Minibinder variants against the transcriptional regulator MntR

Target, bacterial MntR: METKPHPPCPYPDVPSAEKHAHNFKRVRDAHRREIVEDYVEMIAELARVQDDVRTSHLAERFGVSNATVTNRVQRLVGDGLIEDAPYQPLVLTEKGRTIAQESRRRHVLVRDFLIALGVDPDIAEADTEGIEHHVSEETLAAFARFVDRGSAATETTAI

Starting binder, 94 residues: HSSSDDDLEEFEEELEEAREEIRKVLKKAGDDDDDDQIEKLEEQKAKVIELILKLIKKIIDSDDPEERKKLIKIFKSFISLIKLIKEALDEKDS

A model of the two together, with the target as the first chain:
């Protein structure tokens, strides 16, 4: 009995299609939240340099299809992050702007920390996108303190 | 007492283990269960991110410039794994 192999268990508590689908949904939802933050941040950034932010501009920046961007934007509209205004430029709601501002703050803090560690600025920009969504407020505060301490020590470079 | 060498070896071992686990998941990409593969990739991403955050704390606390350089090198390798995982996940999402 103790040598019984670890076969698939046919009993009711073995992972079912419903349990497997629930775990997959949880993983997709985590990935979707990262996409949300990236999209609202990109819309906010583009709006600072141009008046007409379109799905095609997002597709170019993210390197994905226009169909993918259109689907993602429609979800953001449904979440109340983009104004529901068909055929108009993309405009963030107040809720969307708040998320974009927080995402941008996190991005800058992580990037500046990586640069302070001696990562080349172009590489730091790309590396930031890999981890920025996962950094807690406690860790961000530590990054900010680290960067401020280094900045105070080299004070002349900002001036 | 220099605990820094033990930390470096531990992180290097964790990096190699993560590389091997990710390689196994990606090699099974030709197999037919995309949902299982996505779940395994997200689990590996979460593990690598935890290691990155732990490594960052060690980098911040390090007083030895040579130790810090070695820790940063390991950190960059972990970031490369995150990028690899994200690329694989994006392919599945399309």
């Amino acid at each position: 009995m103790e040598t019984k192999p670890h076969p698939p268990c046919p009993y009711p508590d073995v992972p079912s299609a419903e349990k497997h689908a629930h775990n997959f949904k949880r993983v997709r939802d985590a990935h979707r939240r990262e996409i949300v933050e990236d999209y609202v941040e990109m819309i906010a950034e583009l709006a600072r340099v141009q008046d007409d932010v379109r799905t095609s501009h997002l597709a170019e920046r993210f390197g994905v299809s226009n169909a993918t961007v259109t689907n993602r934007v429609q979800r953001l509209v449904g979440d109340g992050l983009i104004e529901d205004a068909p055929y108009q430029p993309l405009v963030l709601t107040e809720k969307g702007r708040t998320i974009a501002q927080e995402s941008r703050r996190r991005h800058v803090l992580v990037r500046d920390f990586l640069i302070a560690l001696g990562v080349d600025p172009d590489i730091a920009e790309a590396d930031t996108e890999g981890i920025e969504h996962h950094v807690s407020e406690e860790t961000l505060a530590a990054f900010a303190r680290f960067v401020d301490r280094g900045s105070a020590a080299t004070e002349t470079t900002a001036i | 007492h220099s605990s820094s060498d033990d930390d470096l070896e531990e992180f290097e071992e964790e990096l190699e283990e993560a590389r091997e686990e990710i390689r196994k998941v990606l090699k099974k990409a030709g197999d037919d269960d995309d949902d299982d593969q996505i779940e395994k990739l997200e689990e590996q991403k979460a593990k690598v991110i935890e290691l990155i955050l732990k490594l960052i704390k060690k980098i911040i606390d390090s007083d030895d410039p040579e130790e810090r350089k070695k820790l940063i090198k390991i950190f960059k390798s972990f970031i490369s794994l995150i990028k690899l995982i994200k690329e694989a996940l994006d392919e599945k999402d399309s």

The site on MntR is mostly helical. In the starting design, binder helices 2 and 3 cover a nonpolar patch formed by MntR F113, L114, L117, I131, F143 and F146, while binder K45, K83 and D93 form salt bridges with MntR E34, D127 and R72, respectively. All structures and binding effects described here are computed predictions, not laboratory measurements.

Each variant is made from the baseline, the best design up to that point, and compared with it. Target residues are introduced with the name MntR; all others belong to the binder.

1. I82E+K86E puts two acidic side chains on helix 3, where I82 rests on MntR G130 and K86 grazes MntR E129 and G130. Per the model, the pair probably impairs recognition of the target, and the baseline stays. The binder cannot be placed reliably, so its new contacts are unknown. Repulsion from MntR E129 or the cost of burying a charge could be responsible.

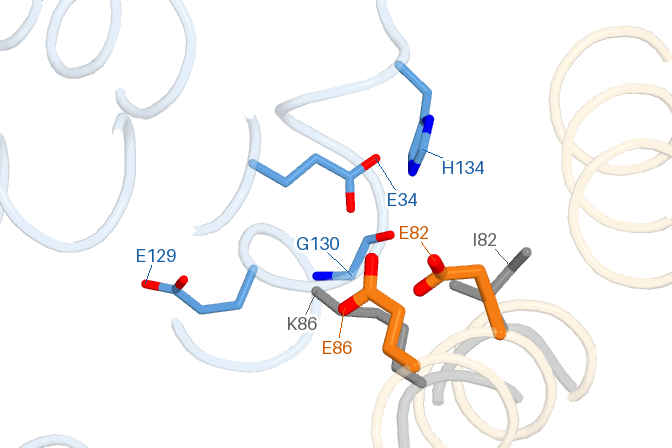
I82E+K86E near MntR E34, E129, G130 and H134, with old side chains in gray, new ones in orange and target residues in blue. In every panel, a dashed line is a polar contact in that particular model; some don't hold up in repeat predictions, and the text doesn't count them.

2. E39D+I56F changes helix 2, where E39 brushes MntR H20 and I56 lies against MntR F113 and F143. With these edits, the target is predicted to be held more tightly, and the variant becomes the baseline. D39 has no stable partner, while F56 keeps both neighbors and adds MntR L114. I60 gains MntR A142, though E42, I52 and I82 lose their packing against MntR V27, I131 and G130, respectively. The ring plausibly fills the nonpolar patch better, but neither edit is tested alone.

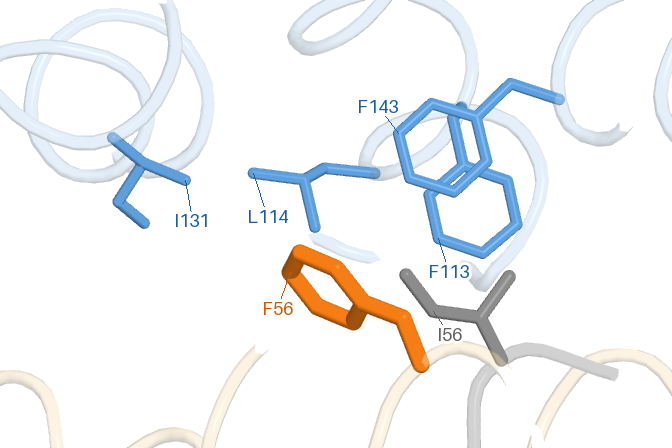
I56F with MntR F113, L114, I131 and F143.

3. I59E+R68K alters I59 on helix 2, which contacts MntR L117, and R68 on helix 3, which leans on MntR F146. In simulations of the complex, the variant is predicted to bind far less favorably than the baseline, and it is dropped. No reliable binding arrangement emerges. A carboxylate beside leucine is likely costly, and lysine may cover an aromatic ring less well than arginine does.

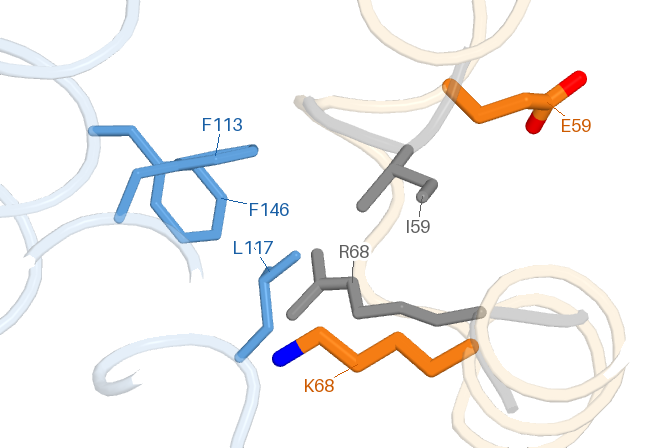
I59E+R68K, overlaid on the earlier design's pose, with MntR F113, L117 and F146.

4. E50D+L53I makes two conservative edits on helix 2, where E50 skims MntR R26 and L53 lightly touches MntR H134 and V135. The variant is predicted to roughly preserve affinity and is not kept. D50 has no lasting contact, and I53 only grazes MntR H134, V135 and T139. Both side chains seem too peripheral for such small changes to matter.

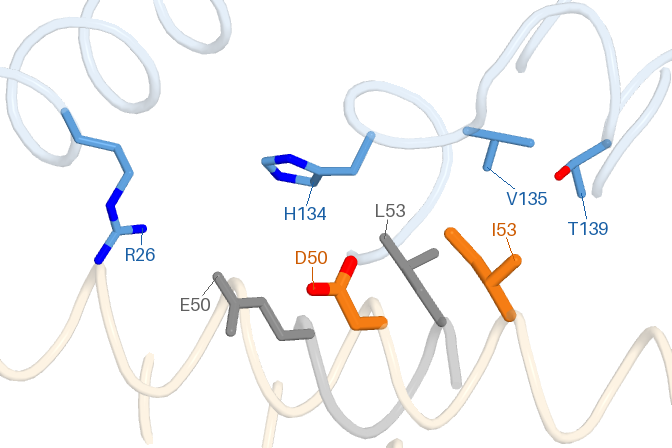
E50D+L53I with MntR R26, H134, V135 and T139.

5. E42L replaces a helix 2 glutamate that lies against MntR H31 and hydrogen-bonds to it. Per the model, the edit probably enhances recognition, and it joins the baseline. L42 gives up the hydrogen bond but nestles against MntR V27, R28 and H31. D39 and E43 now meet MntR F24, and D39 forms a salt bridge with MntR R28. Leucine likely suits the nonpolar parts of this helix face and helps seat its neighbors.

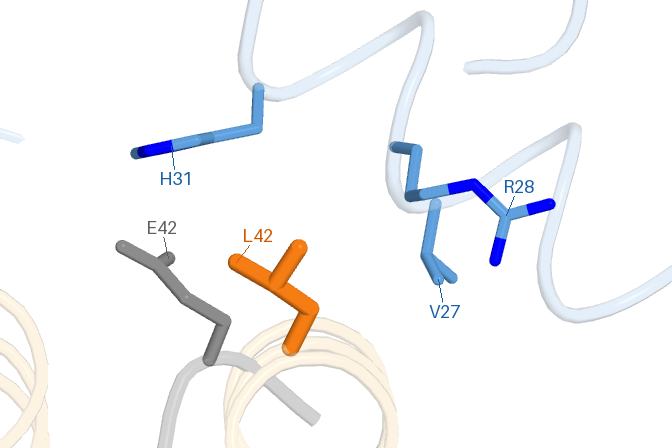
E42L with MntR V27, R28 and H31.

6. K57T shortens and neutralizes a helix 2 side chain with no stable target contact. Should it be adopted, the target is expected to be held about equally tightly, so the baseline stands. T57 also finds no partner, suggesting that the position lies outside the working interface.

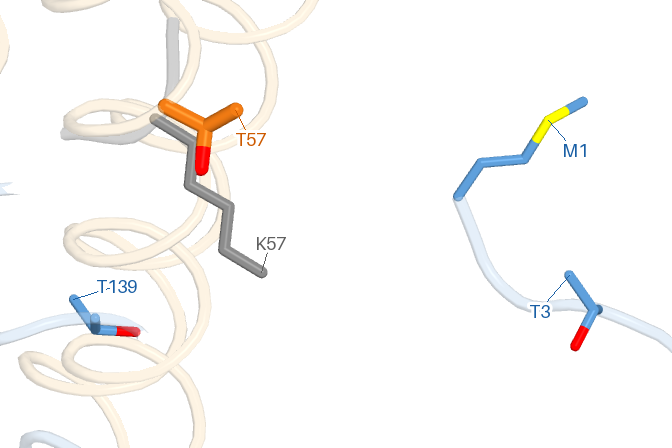
K57T with MntR M1, T3 and T139.

7. E50D+F56Y edits helix 2 at E50, now without a steady partner, and F56, which sits among MntR F113, L114, I131 and F143. In simulations, the variant is predicted to bind far less favorably than the baseline and is discarded. Y56 loses MntR L114 and I131 and picks up MntR T139. I60, R68 and F75 lose MntR F143, F146 and I131, respectively, while L89 gains MntR H31. Since E50D is tolerated in variant 4, the likelier cause is a hydroxyl that fits poorly in the nonpolar patch.

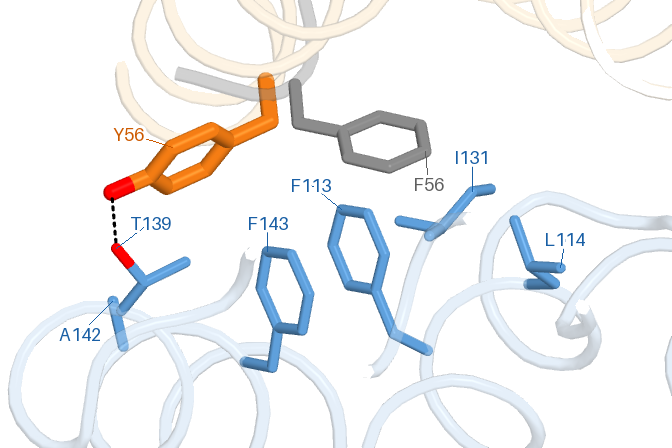
F56Y with MntR F113, L114, I131, T139, A142 and F143.

8. E50Q removes the charge from a helix 2 residue that makes no persistent target contact. The prediction classes it as roughly affinity-preserving, and it is not carried forward. Q50 is just as unengaged, so charge here appears to matter little.

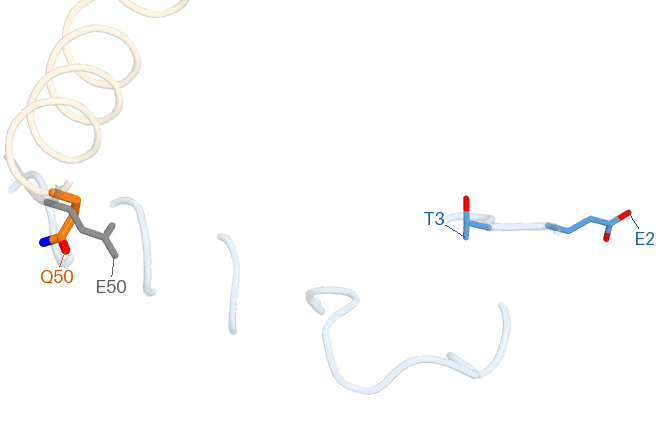
E50Q with MntR E2 and T3.

9. F75Y+D93E changes helix 3, where F75 contacts MntR L114, D127 and I131 and D93 forms a salt bridge with MntR R72. Per the model, the pair probably enhances recognition, and both edits enter the baseline. Y75 keeps its packing and adds a hydrogen bond to MntR D127. E93 keeps the bridge, rests on and hydrogen-bonds to MntR H31, and makes a backbone hydrogen bond with MntR T68. A hydroxyl with a ready acceptor and an acid with longer reach may both help; their shares cannot be separated.

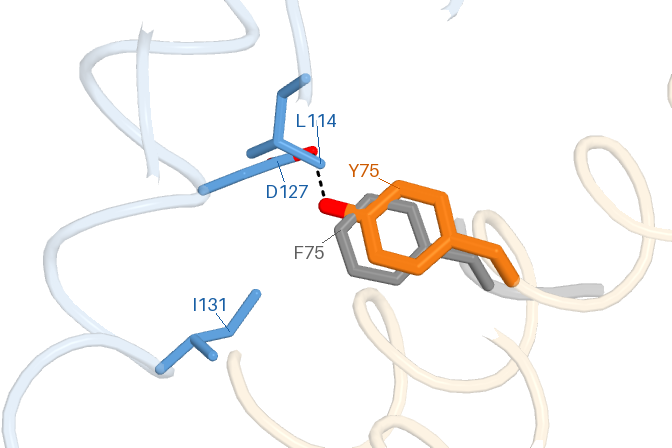
F75Y with MntR L114, D127 and I131.

10. A18S+K86R alters residues on helices 1 and 3, neither in steady contact with the target. Should the pair be adopted, the target is predicted to be held about as tightly, and the baseline is unchanged. S18 remains unengaged, while R86 reaches MntR E129 and G130. The added contact brings no evident gain, perhaps because no salt bridge accompanies it.

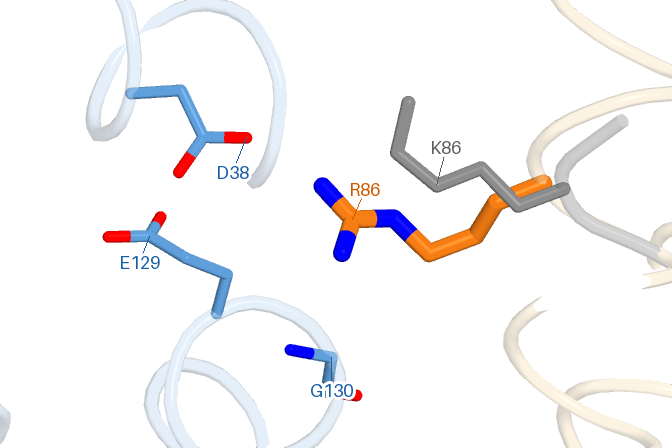
K86R with MntR D38, E129 and G130.

11. L42E restores glutamate on helix 2, where leucine lies against MntR V27, R28 and H31. In simulations, the variant is predicted to bind less favorably than the baseline, so L42 stays. E42 only skims MntR V27 and H31. D39 loses its bridge to MntR R28, E43 leaves MntR F24, and Y75 loses its packing against MntR D127. As in variant 5, leucine appears to support contacts beyond its own.

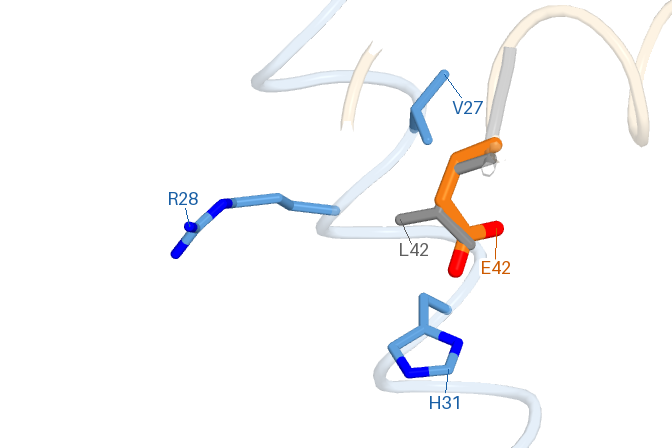
L42E with MntR V27, R28 and H31.

12. Y75Q+E93D edits helix 3, where Y75 engages MntR L114, D127 and I131 and E93 engages MntR H31, T68 and R72. The variant is computed to be affinity-lowering and is set aside. Q75 holds no stable contact and D93 retains only MntR R72, although D90 gains MntR V64. Glutamine probably cannot replace the ring's packing, and aspartate may be too short to span the same partners.

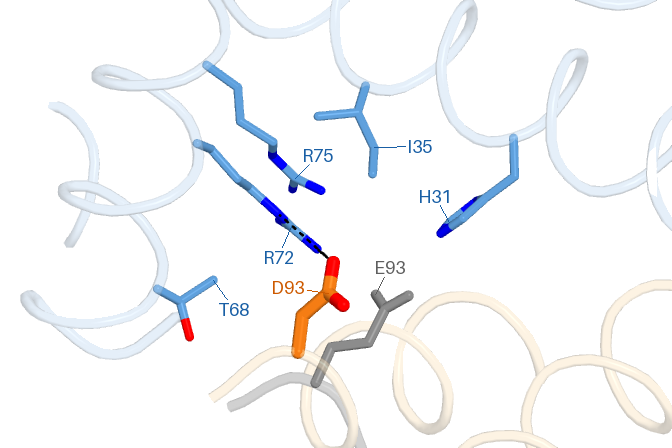
E93D with MntR H31, I35, T68, R72 and R75.

13. F56W+K83R enlarges the helix 2 ring that meets MntR F113, L114, I131 and F143, and swaps the helix 3 lysine paired with MntR D127. Per the model, this probably impairs recognition severely, and neither edit is kept. W56 and R83 retain those partners, but Y75 loses its packing against MntR D127 and I131. The bulkier indole may crowd Y75, though the contacts do not fully explain so large a drop.

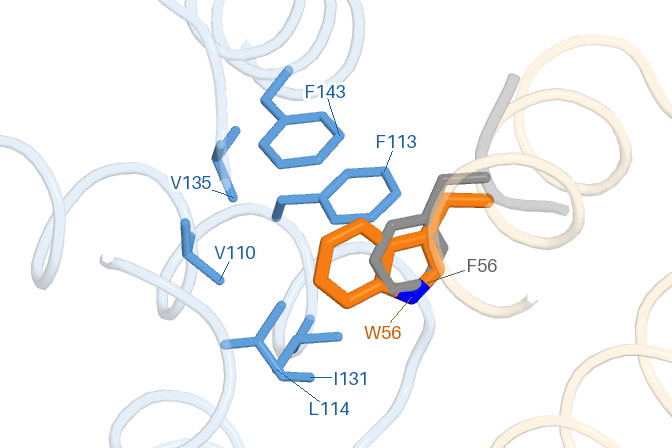
F56W with MntR V110, F113, L114, I131, V135 and F143.

14. D39E+L53F enlarges two helix 2 residues: D39, which touches MntR F24 and bridges to MntR R28, and L53, which brushes MntR H134 and V135. With both adopted, the target is expected to be held more weakly, so the baseline stands. E39 keeps the bridge but no longer packs against MntR R28. F53 settles onto MntR H134, V135 and T139, while Y75 and I79 lose MntR I131. The extra bulk may lever helix 3 away.

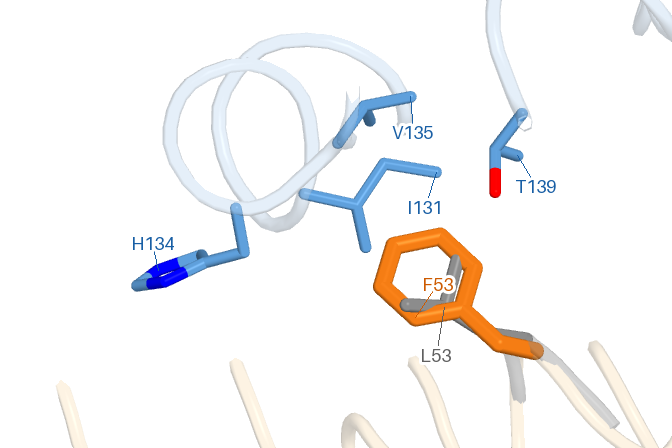
L53F with MntR I131, H134, V135 and T139.

15. D39K+L42Y reverses the charge beside MntR F24 and R28 and replaces the leucine against MntR V27, R28 and H31, both on helix 2. In simulations, the variant is predicted to bind less favorably than the baseline and is dropped. K39 keeps only MntR F24, and Y42 hydrogen-bonds to MntR H31 but loses MntR R28. Y75 and I79 again leave MntR I131. Repulsion from the arginine, an oversized ring, or both may be at fault.

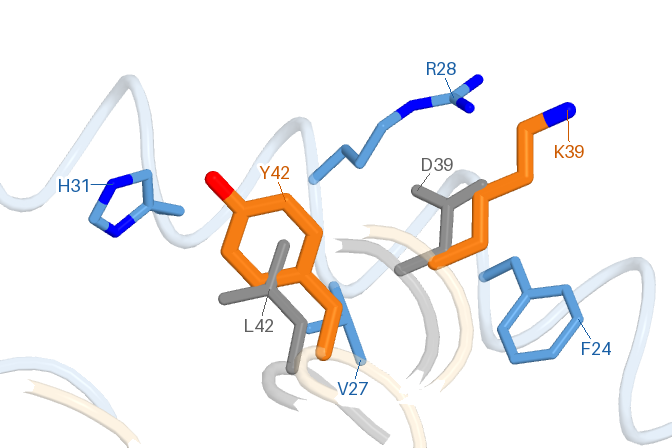
D39K+L42Y with MntR F24, V27, R28 and H31.

16. K83N+K86R changes two helix 3 lysines, the first bridged to MntR D127 and the second without a steady partner. The variant is modelled as roughly affinity-preserving and is not retained. N83 only grazes MntR D127, R86 lies on MntR E129 and G130, and I60 gains a backbone hydrogen bond with MntR R149. Either the bridge contributes little or the new contacts offset its loss.

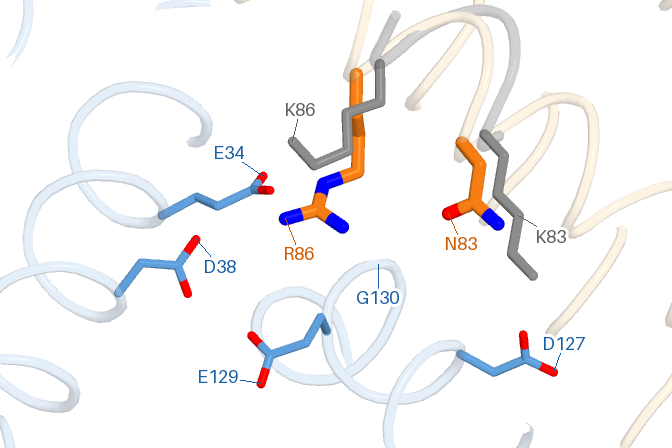
K83N+K86R with MntR E34, D38, D127, E129 and G130.

17. I72T+I79F replaces two helix 3 isoleucines, I72 against MntR L117 and I79 against MntR D127 and I131. Per the model, the pair probably impairs recognition, and the baseline stays. T72 makes only glancing contact with MntR L117 and V119. F79 keeps both partners, but Y75 loses MntR I131. Threonine likely covers the leucine poorly, and the new ring may displace Y75.

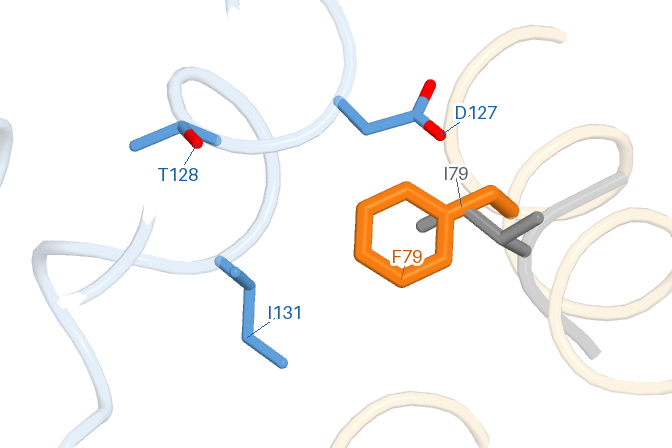
I79F with MntR D127, T128 and I131.

18. D90Q puts a longer, neutral side chain at a helix 3 position with no stable target contact. Should it be adopted, the target is predicted to be held about equally tightly, so D90 remains. Q90 hydrogen-bonds to the backbone of MntR F62 and rests on MntR V64. These contacts may only repay the cost of ordering a flexible side chain.

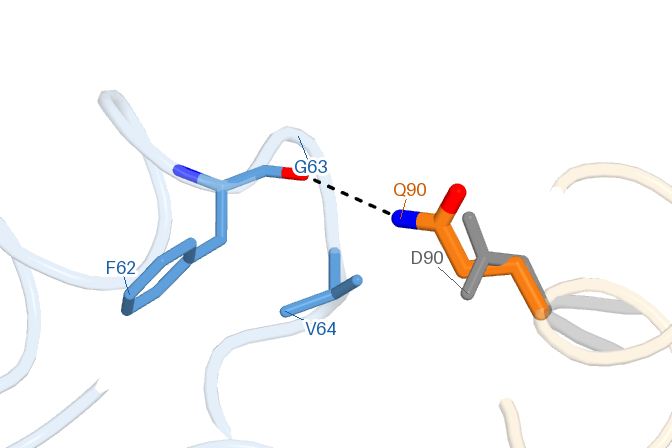
D90Q with MntR F62, G63 and V64.

The best design overall is variant 9, which carries E39D+E42L+I56F+F75Y+D93E. Its predicted binding is far better than that of the starting design, and its interface is modelled with confidence.

Final binder: HSSSDDDLEEFEEELEEAREEIRKVLKKAGDDDDDDQIDKLLEQKAKVIELILKLFKKIIDSDDPEERKKLIKIYKSFISLIKLIKEALDEKES

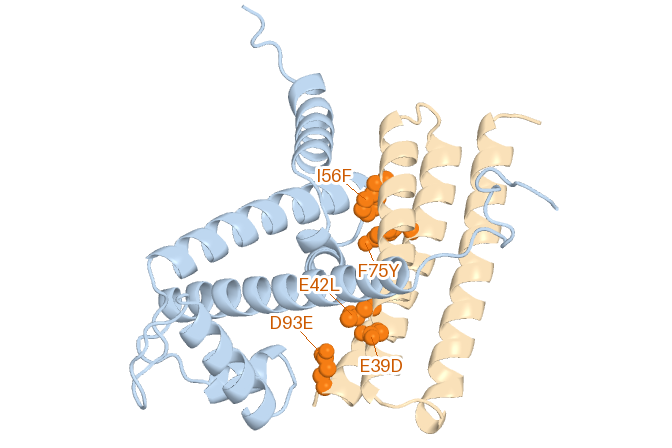
The whole final complex, with MntR in pale blue, the binder in pale orange and side chains that differ from the start as orange spheres.

The predictions favor a binder that covers the nonpolar patch of MntR with closely sized side chains. F56 and Y75 share MntR L114 and I131, with the tyrosine hydroxyl bonded to MntR D127 and I79 alongside. I59 and I72 cover MntR L117, and I60 and R68 cover MntR F146. On the MntR F24 to H31 stretch, the predictions favor leucine at 42, the only gain isolated by single edits, with an acid at 39 facing MntR R28. Glutamate at 93 links MntR H31, T68 and R72. K45 and I49 meet MntR E34 and H134 but are untested.

The predictions disfavor variants with tyrosine or tryptophan at 56, rings at 42, 53 or 79, polar replacements at 59 or 72, glutamine at 75, lysine at 39, or acids at 82 and 86, although all of this evidence comes from paired edits. Changes at 50, 57 and 90 make little difference. Several variants with weaker predicted binding separate Y75 from MntR I131, so preserving that packing appears to matter more than adding contacts at the rim.